Q: How does a binder grip a surface that mixes greasy side chains with polar and charged groups, which are costly to strip of water? The target is an isochorismatase-like domain-containing protein from Pseudomonadota.

Target sequence: MKTALLVIDVQNEYFAGGKFPQENADETAQKIAAEIHRAQTDGRLVVGVRHVSPEGAALFARGSHGADLHTSVADLLSDKPLVQKAHADCFLETDLAEILTRHSIEALDICGMMTQNCVTHTALSPAAAAYRVRVLGGLCAAPSELIHQIALRALADRTAVV

Starting minibinder, 82 residues: MIEQIKKLLQKMSDEDILKVVEKVLKKSGIDDEEYKQILQFIKNFIKLNKKDKKTLANFILSFLQIFAEEDEILEIVIEQVS

Structure prediction before any mutation:
């Protein structure tokens, strides 16, 4: 089964010094980096996702340091397809579905930030119904462990969470 | 008691579900920022599951049980639909 690893929004806003740090962000990013290496070895397509908002926005403002990919993944994703989005759902108004179709993808492994927002909206997207979706729960982060666990429990009723 | 709560939740409006969630969260004593983030997530999850009342009810009950016991949940739910 041809599988893609989708790495959602591992960007500086969600880390120390950013405007919205996530619980365990650094530890989560290290696990994501390890998963990117595993995907390269096991033949999964790796697709990066970067959220970009208009200049002056509160989070992820175009051209800001906060909108840049975090150093944990930036080099690892530099030679991978990169999707830019302005909505929580990674499929909405992006070329993600086109990229996945071009590579004959049948299954989608999802990791990244935030568990309750972009991860959830993407996993439950109508467009995601075309794929066998798995949310890699240990490779996702939220503002707190409580929010993270609530989001994973909600996802587990609708999709695979590993 | 669980089946009674699930059946009531399946029949409730989105607004009434949110009022139950708010009441339980406020009683839990979580800080304001966590309250805001959790409530926004619940609002979004309800929108994503509008056509699947059974799945929504199962999740909402599981969510409420993080913060409250079954008899307390039933009391709050009954009060809301009265």
């Amino acid at each position: 089964m041809k599988t893609a690893l989708l790495v959602i929004d591992v960007q500086n806003e969600y880390f120390a010094g950013g405007k919205f740090p996530q619980e365990n962000a650094d530890e989560t990013a290290q696990k994501i980096a390890a998963e990117i290496h595993r995907a390269q070895t096991d033949g999964r397509l790796v697709v990066g996702v970067r959220h970009v908002s208009p200049e002056g926005a509160a989070l992820f403002a175009r051209g800001s340091h906060g909108a840049d990919l975090h150093t944990s993944v930036a080099d690892l994703l530099s030679d991978k397809p990169l999707v830019q989005k302005a909505h929580a759902d990674c499929f909405l108004e992006t070329d993600l579905a086109e990229i996945l179709t071009r590579h004959s993808i049948e299954a989608l492994d999802i990791c990244g930030m935030m568990t309750q927002n972009c991860v959830t909206h993407t996993a439950l997207s109508p467009a995601a119904a075309a794929y066998r979706v798995r949310v890699l729960g240990g490779l996702c982060a939220a503002p707190s462990e409580l929010i993270h666990q609530i989001a994973l429990r909600a996802l587990a009723d609708r999709t695979a969470v590993v | 008691m669980i089946e009674q709560i699930k059946k009531l939740l399946q029949k409730m409006s989105d607004e009434d579900i949110l009022k139950v969630v708010e009441k339980v969260l406020k009683k839990s004593g979580i800080d304001d920022e966590e309250y805001k983030q959790i409530l926004q997530f619940i609002k979004n999850f309800i929108k994503l599951n509008k056509k699947d009342k059974k799945t929504l009810a199962n999740f909402i009950l599981s969510f409420l049980q993080i913060f409250a016991e079954e008899d307390e949940i039933l009391e709050i739910v009954i009060e809301q639909v009265s």

A: It has to repay that cost with close packing and suitable polar partners. Every structure and binding outcome here is predicted, not measured. The starting design, our current lead, has no reliable placement on the target.

Q: How does binding shift, if at all, with I38F in the binder's helix 3?

A: It shifts downward in the prediction. A branched aliphatic side chain becomes a larger aromatic one, but neither version docks convincingly, so contacts cannot say why.

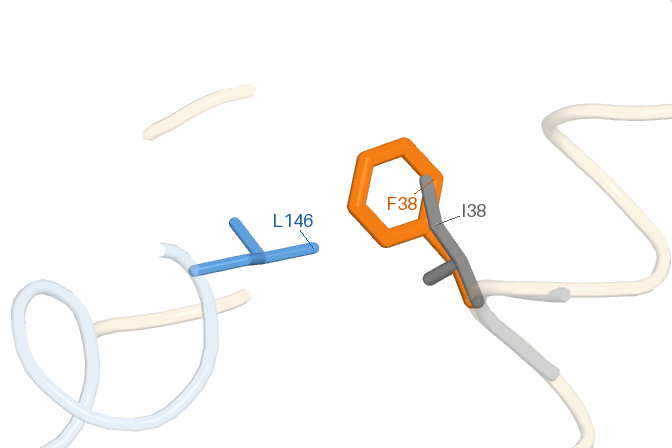
I38F near target L146, with the old binder laid onto the new pose, the old side chain gray, the new one orange and target residues blue. The close-ups each come from a single predicted structure, whose polar contacts are dashed; some don't hold up in repeat predictions, and the text doesn't count them.

Q: Does F41E, on the same helix, cost us anything?

A: Yes, some predicted binding is lost. A carboxylate is harder to bury than a phenyl ring, though without a trustworthy pose that explanation is conjecture.

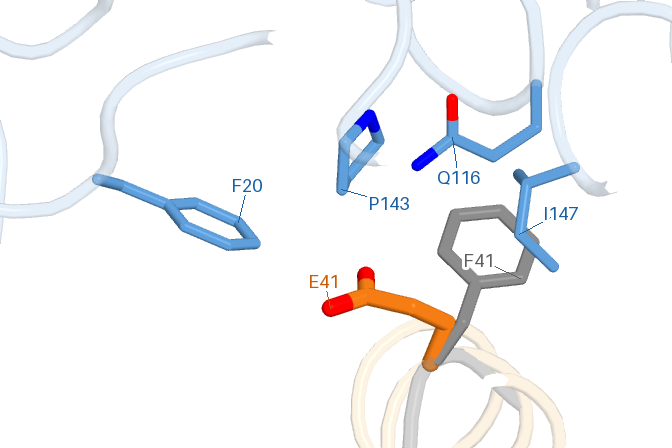
F41E, with the binders overlaid, near target F20, Q116, P143 and I147.

Q: Would the binder hold on more firmly with F41Y?

A: No, less firmly, as modelled, and its placement remains uncertain. Tyrosine keeps the ring and adds a hydroxyl, so even modest polarity may be unwelcome here.

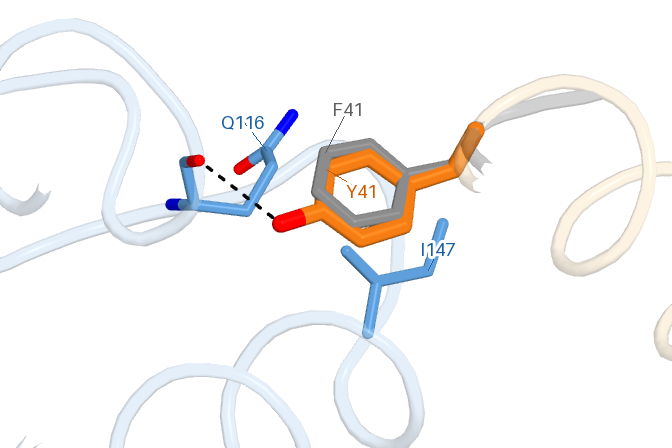
F41Y, with the binders overlaid, near target Q116 and I147.

Q: Is binding impaired by F45V, a turn further along?

A: Yes, it is predicted to be impaired. Valine stays nonpolar but has less reach, which may matter, although there are no dependable contacts to compare.

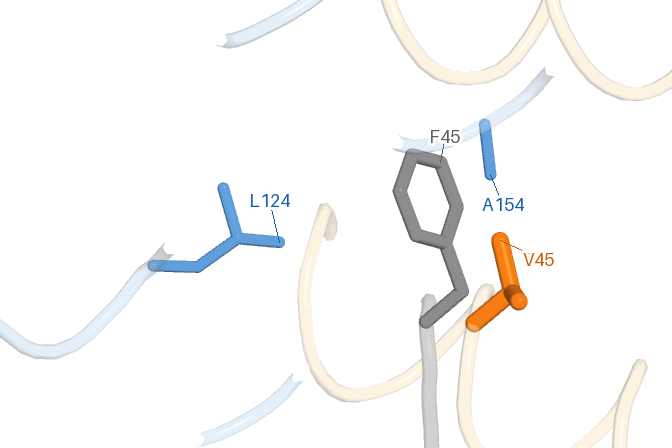
F45V with target L124 and A154.

Q: Does F41R give better affinity than the current lead has?

A: No, poorer predicted affinity, again without a settled pose. Both charges fare worse than phenylalanine, so the sign of the charge is probably not the issue.

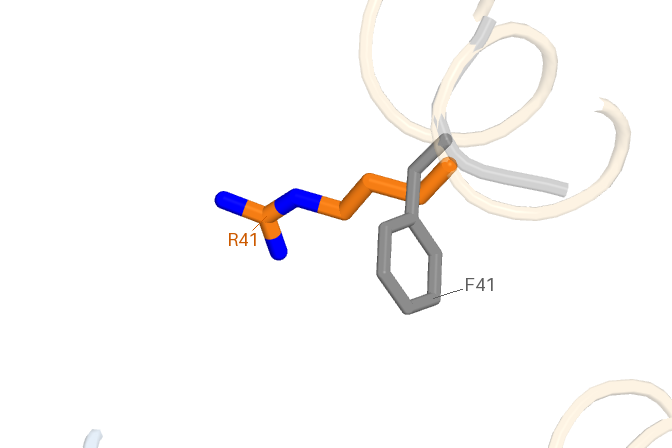
F41R, with the binders overlaid and no target residue close enough to draw.

Q: Which way, if any, does binding move with E34R, earlier in helix 3?

A: Computed binding moves downward. The substitution reverses a charge and lengthens the side chain, but the docking is too uncertain to reveal a cause.

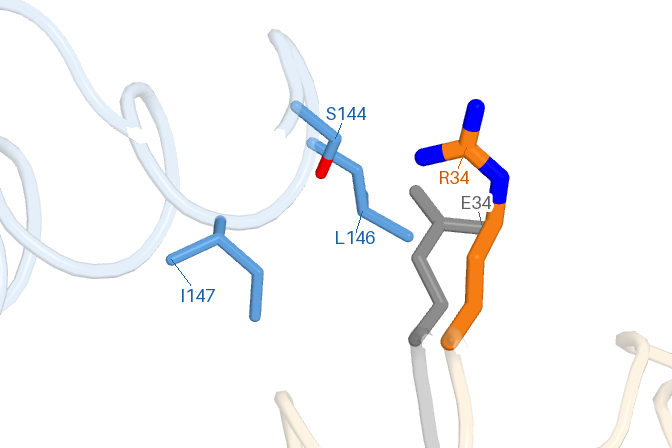
E34R with target S144, L146 and I147.

Q: Is there a binding cost to F41S?

A: Yes, a loss is predicted. Serine replaces the ring with a small polar group. No reliable pose emerges, but all four replacements are more polar than phenylalanine, suggesting that position 41 prefers a nonpolar side chain.

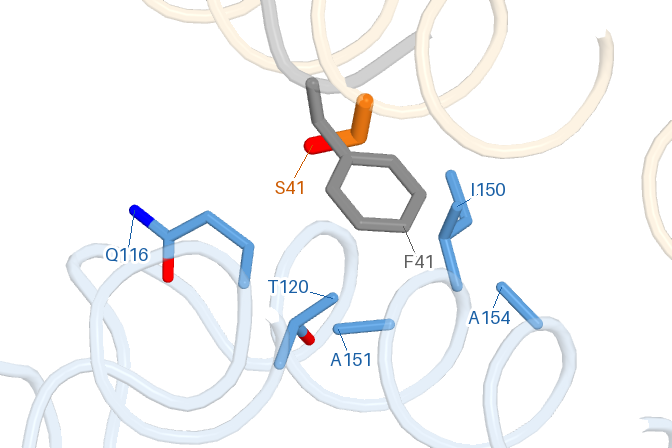
F41S with target Q116, T120, I150, A151 and A154.

Q: Would N58M, in the binder's helix 4, make it hold more firmly?

A: No, it is expected to hold about as firmly as before. Exchanging an amide for a thioether leaves the placement unresolved, and the starting design remains the current lead.

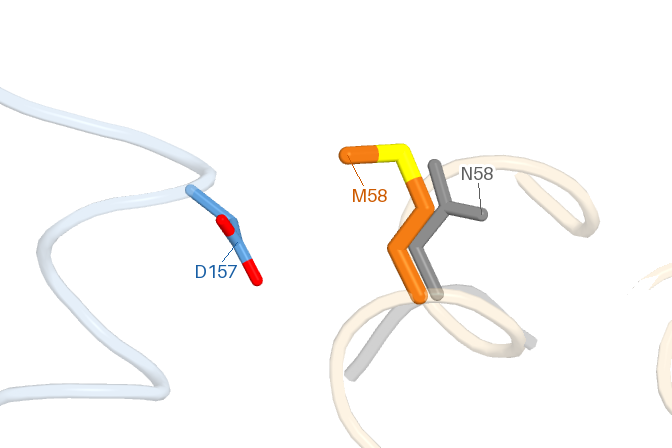
N58M with target D157.

Q: Does Q37I, in helix 3, impair binding?

A: Not at all; predicted binding is greatly enhanced, and this candidate becomes the current lead. With glutamine there is no convincing pose, whereas I37 nestles against target Q116, P143 and I147. Isoleucine plausibly suits the nonpolar proline and isoleucine there, and spares the binder the cost of burying an amide.

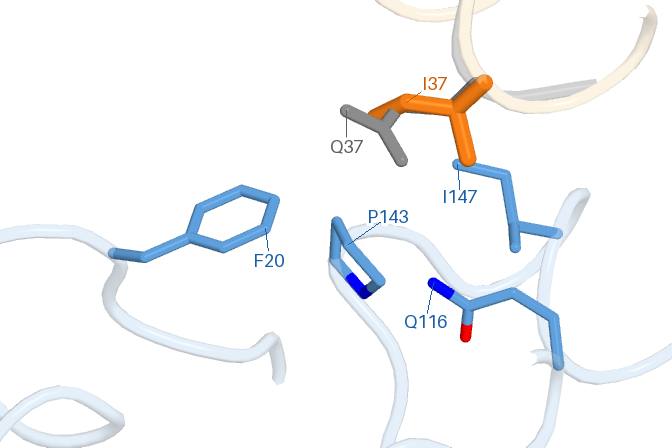
Q37I with target F20, Q116, P143 and I147.

Q: With I37 carried forward, does F45A give better affinity?

A: No, far poorer predicted affinity. In the current lead, F45 rests against target L124, A154 and R158; with alanine, the binder no longer docks reliably. A methyl group probably cannot fill the ring's space, which also fits the setback with valine.

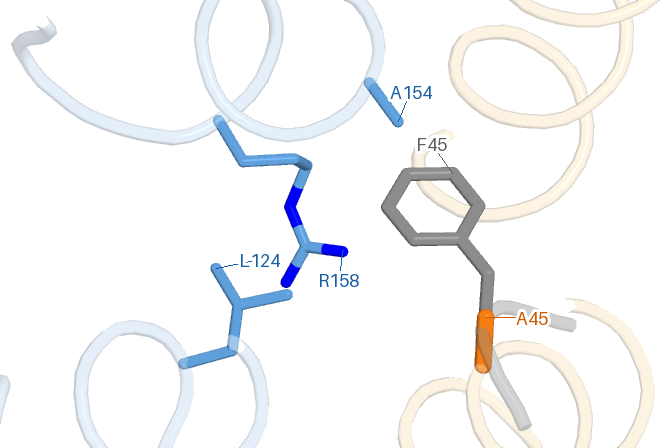
F45A with target L124, A154 and R158.

Q: How does binding respond to N49M, also in helix 3?

A: It shifts upward in the prediction, and M49 joins I37 in the current lead. N49 touches target R158 and hydrogen-bonds to it; methionine keeps only the packing. Elsewhere, binder L48 gains contact with target H121, binder F59 meets target I150, and binder N58 hydrogen-bonds to target D157. The benefit may come from better seating of both helices.

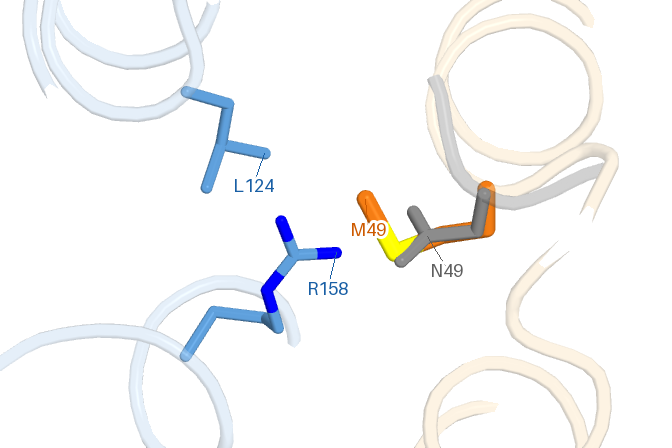
N49M with target L124 and R158.

Q: Does K54E, in helix 4, cost us any binding?

A: No cost; modelled binding holds. Neither lysine nor glutamate keeps a consistent contact with the target, which probably explains why the charge reversal is tolerated. The current lead retains K54.

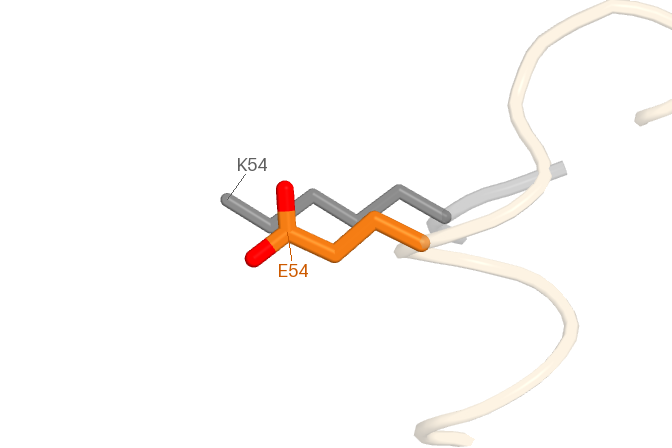
K54E, with no target residue close enough to draw.

Q: Would the grip be firmer with T55Q next door?

A: No, the predicted grip is less firm, so T55 stays. Threonine lies against target R158. Glutamine keeps that contact and adds hydrogen bonds to R158 and the backbone of target D157. However, binder E34 loses its packing with target I147, binder D52 its salt bridge to R158, and binder N58 its hydrogen bond to D157. Accommodating the longer side chain may disturb more than its new bonds repay.

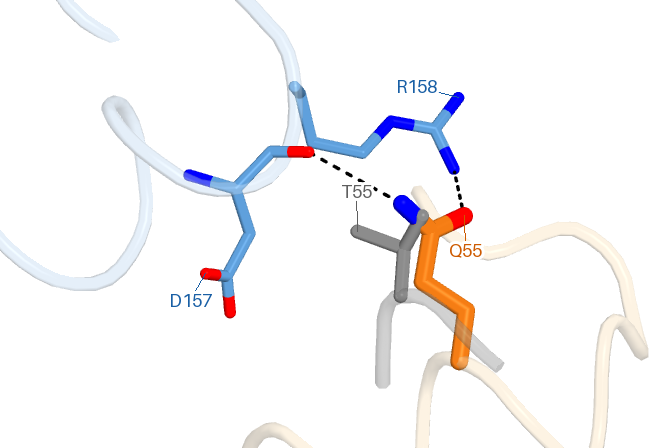
T55Q with target D157 and R158.

Q: Is binding impaired by L48K, in helix 3?

A: No, computed binding is enhanced, and K48 enters the current lead. Leucine touches target H121, while lysine leans on target L124, presumably through its hydrocarbon stem. Binder S62 gains contact with target R153, but target R158 loses its packing with binder M49 and T55 and its salt bridge with binder D52. These mixed changes do not clearly explain the gain.

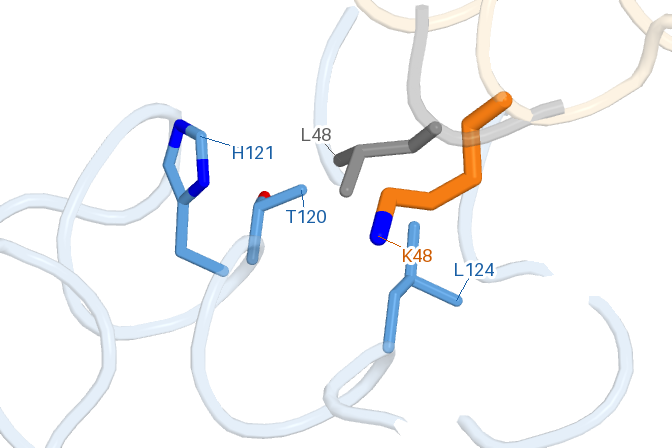
L48K with target T120, H121 and L124.

Q: Does V81A, in the binder's helix 5, give better affinity than the current lead has?

A: No, about equal predicted affinity, so V81 stays. Neither side chain engages the target steadily. Binder S62 loses its packing against target R153, which suggests that this contact alone is not decisive.

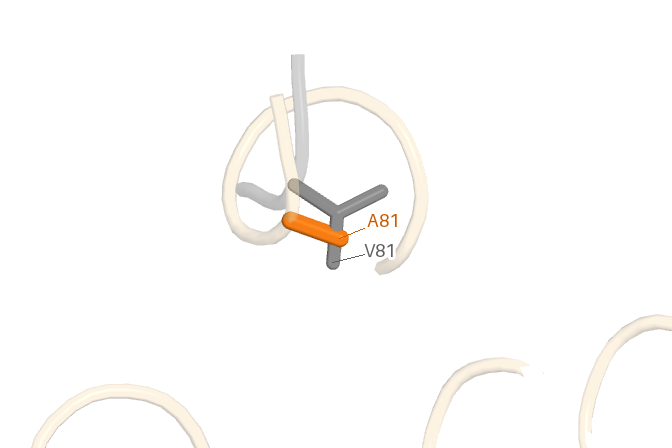
V81A, with no target residue close enough to draw.

Q: Which design is best overall?

A: The one carrying Q37I, N49M and L48K. It is predicted to bind far better than the starting design, with a confidently modelled interface.

Its sequence: MIEQIKKLLQKMSDEDILKVVEKVLKKSGIDDEEYKIILQFIKNFIKKMKKDKKTLANFILSFLQIFAEEDEILEIVIEQVS

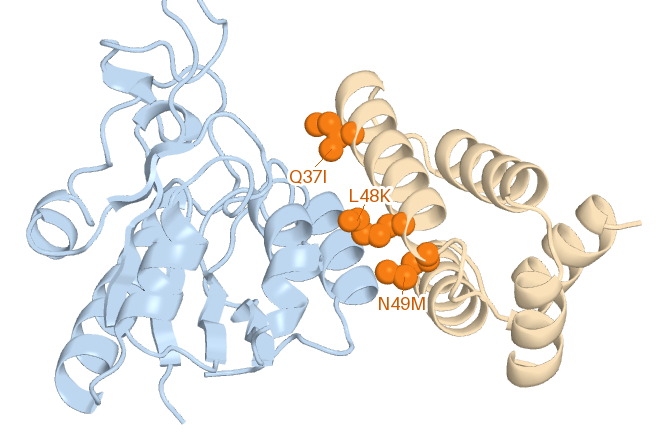
The whole final complex, with the target pale blue, the binder pale orange and the side chains changed by Q37I, N49M and L48K as orange spheres.

Q: What does this target want from a binder?

A: The predictions favor a nonpolar face on binder helix 3. There, I37 meets target Q116 and I147, and I38 covers target L146, I147 and I150. Binder F41 spans target Q116, T120, I150, A151 and A154, while binder F45 reaches target L124 and A154. From helix 4, F59 and F63 add packing against target I150, and F67 against target L146, although no candidate tests those three rings.

Around that core, the favored design has polar residues: binder E34 hydrogen-bonds to target S144, and binder S62 to target R153, which binder I66 also touches. Long, flexible side chains do well at binder positions 48 and 49, as lysine and methionine respectively.

The predictions argue against glutamine at binder position 37, phenylalanine at 38, added polarity at 41, smaller side chains at 45 and arginine at 34. They also disfavor glutamine at 55, where extra hydrogen bonds come with lost contacts elsewhere.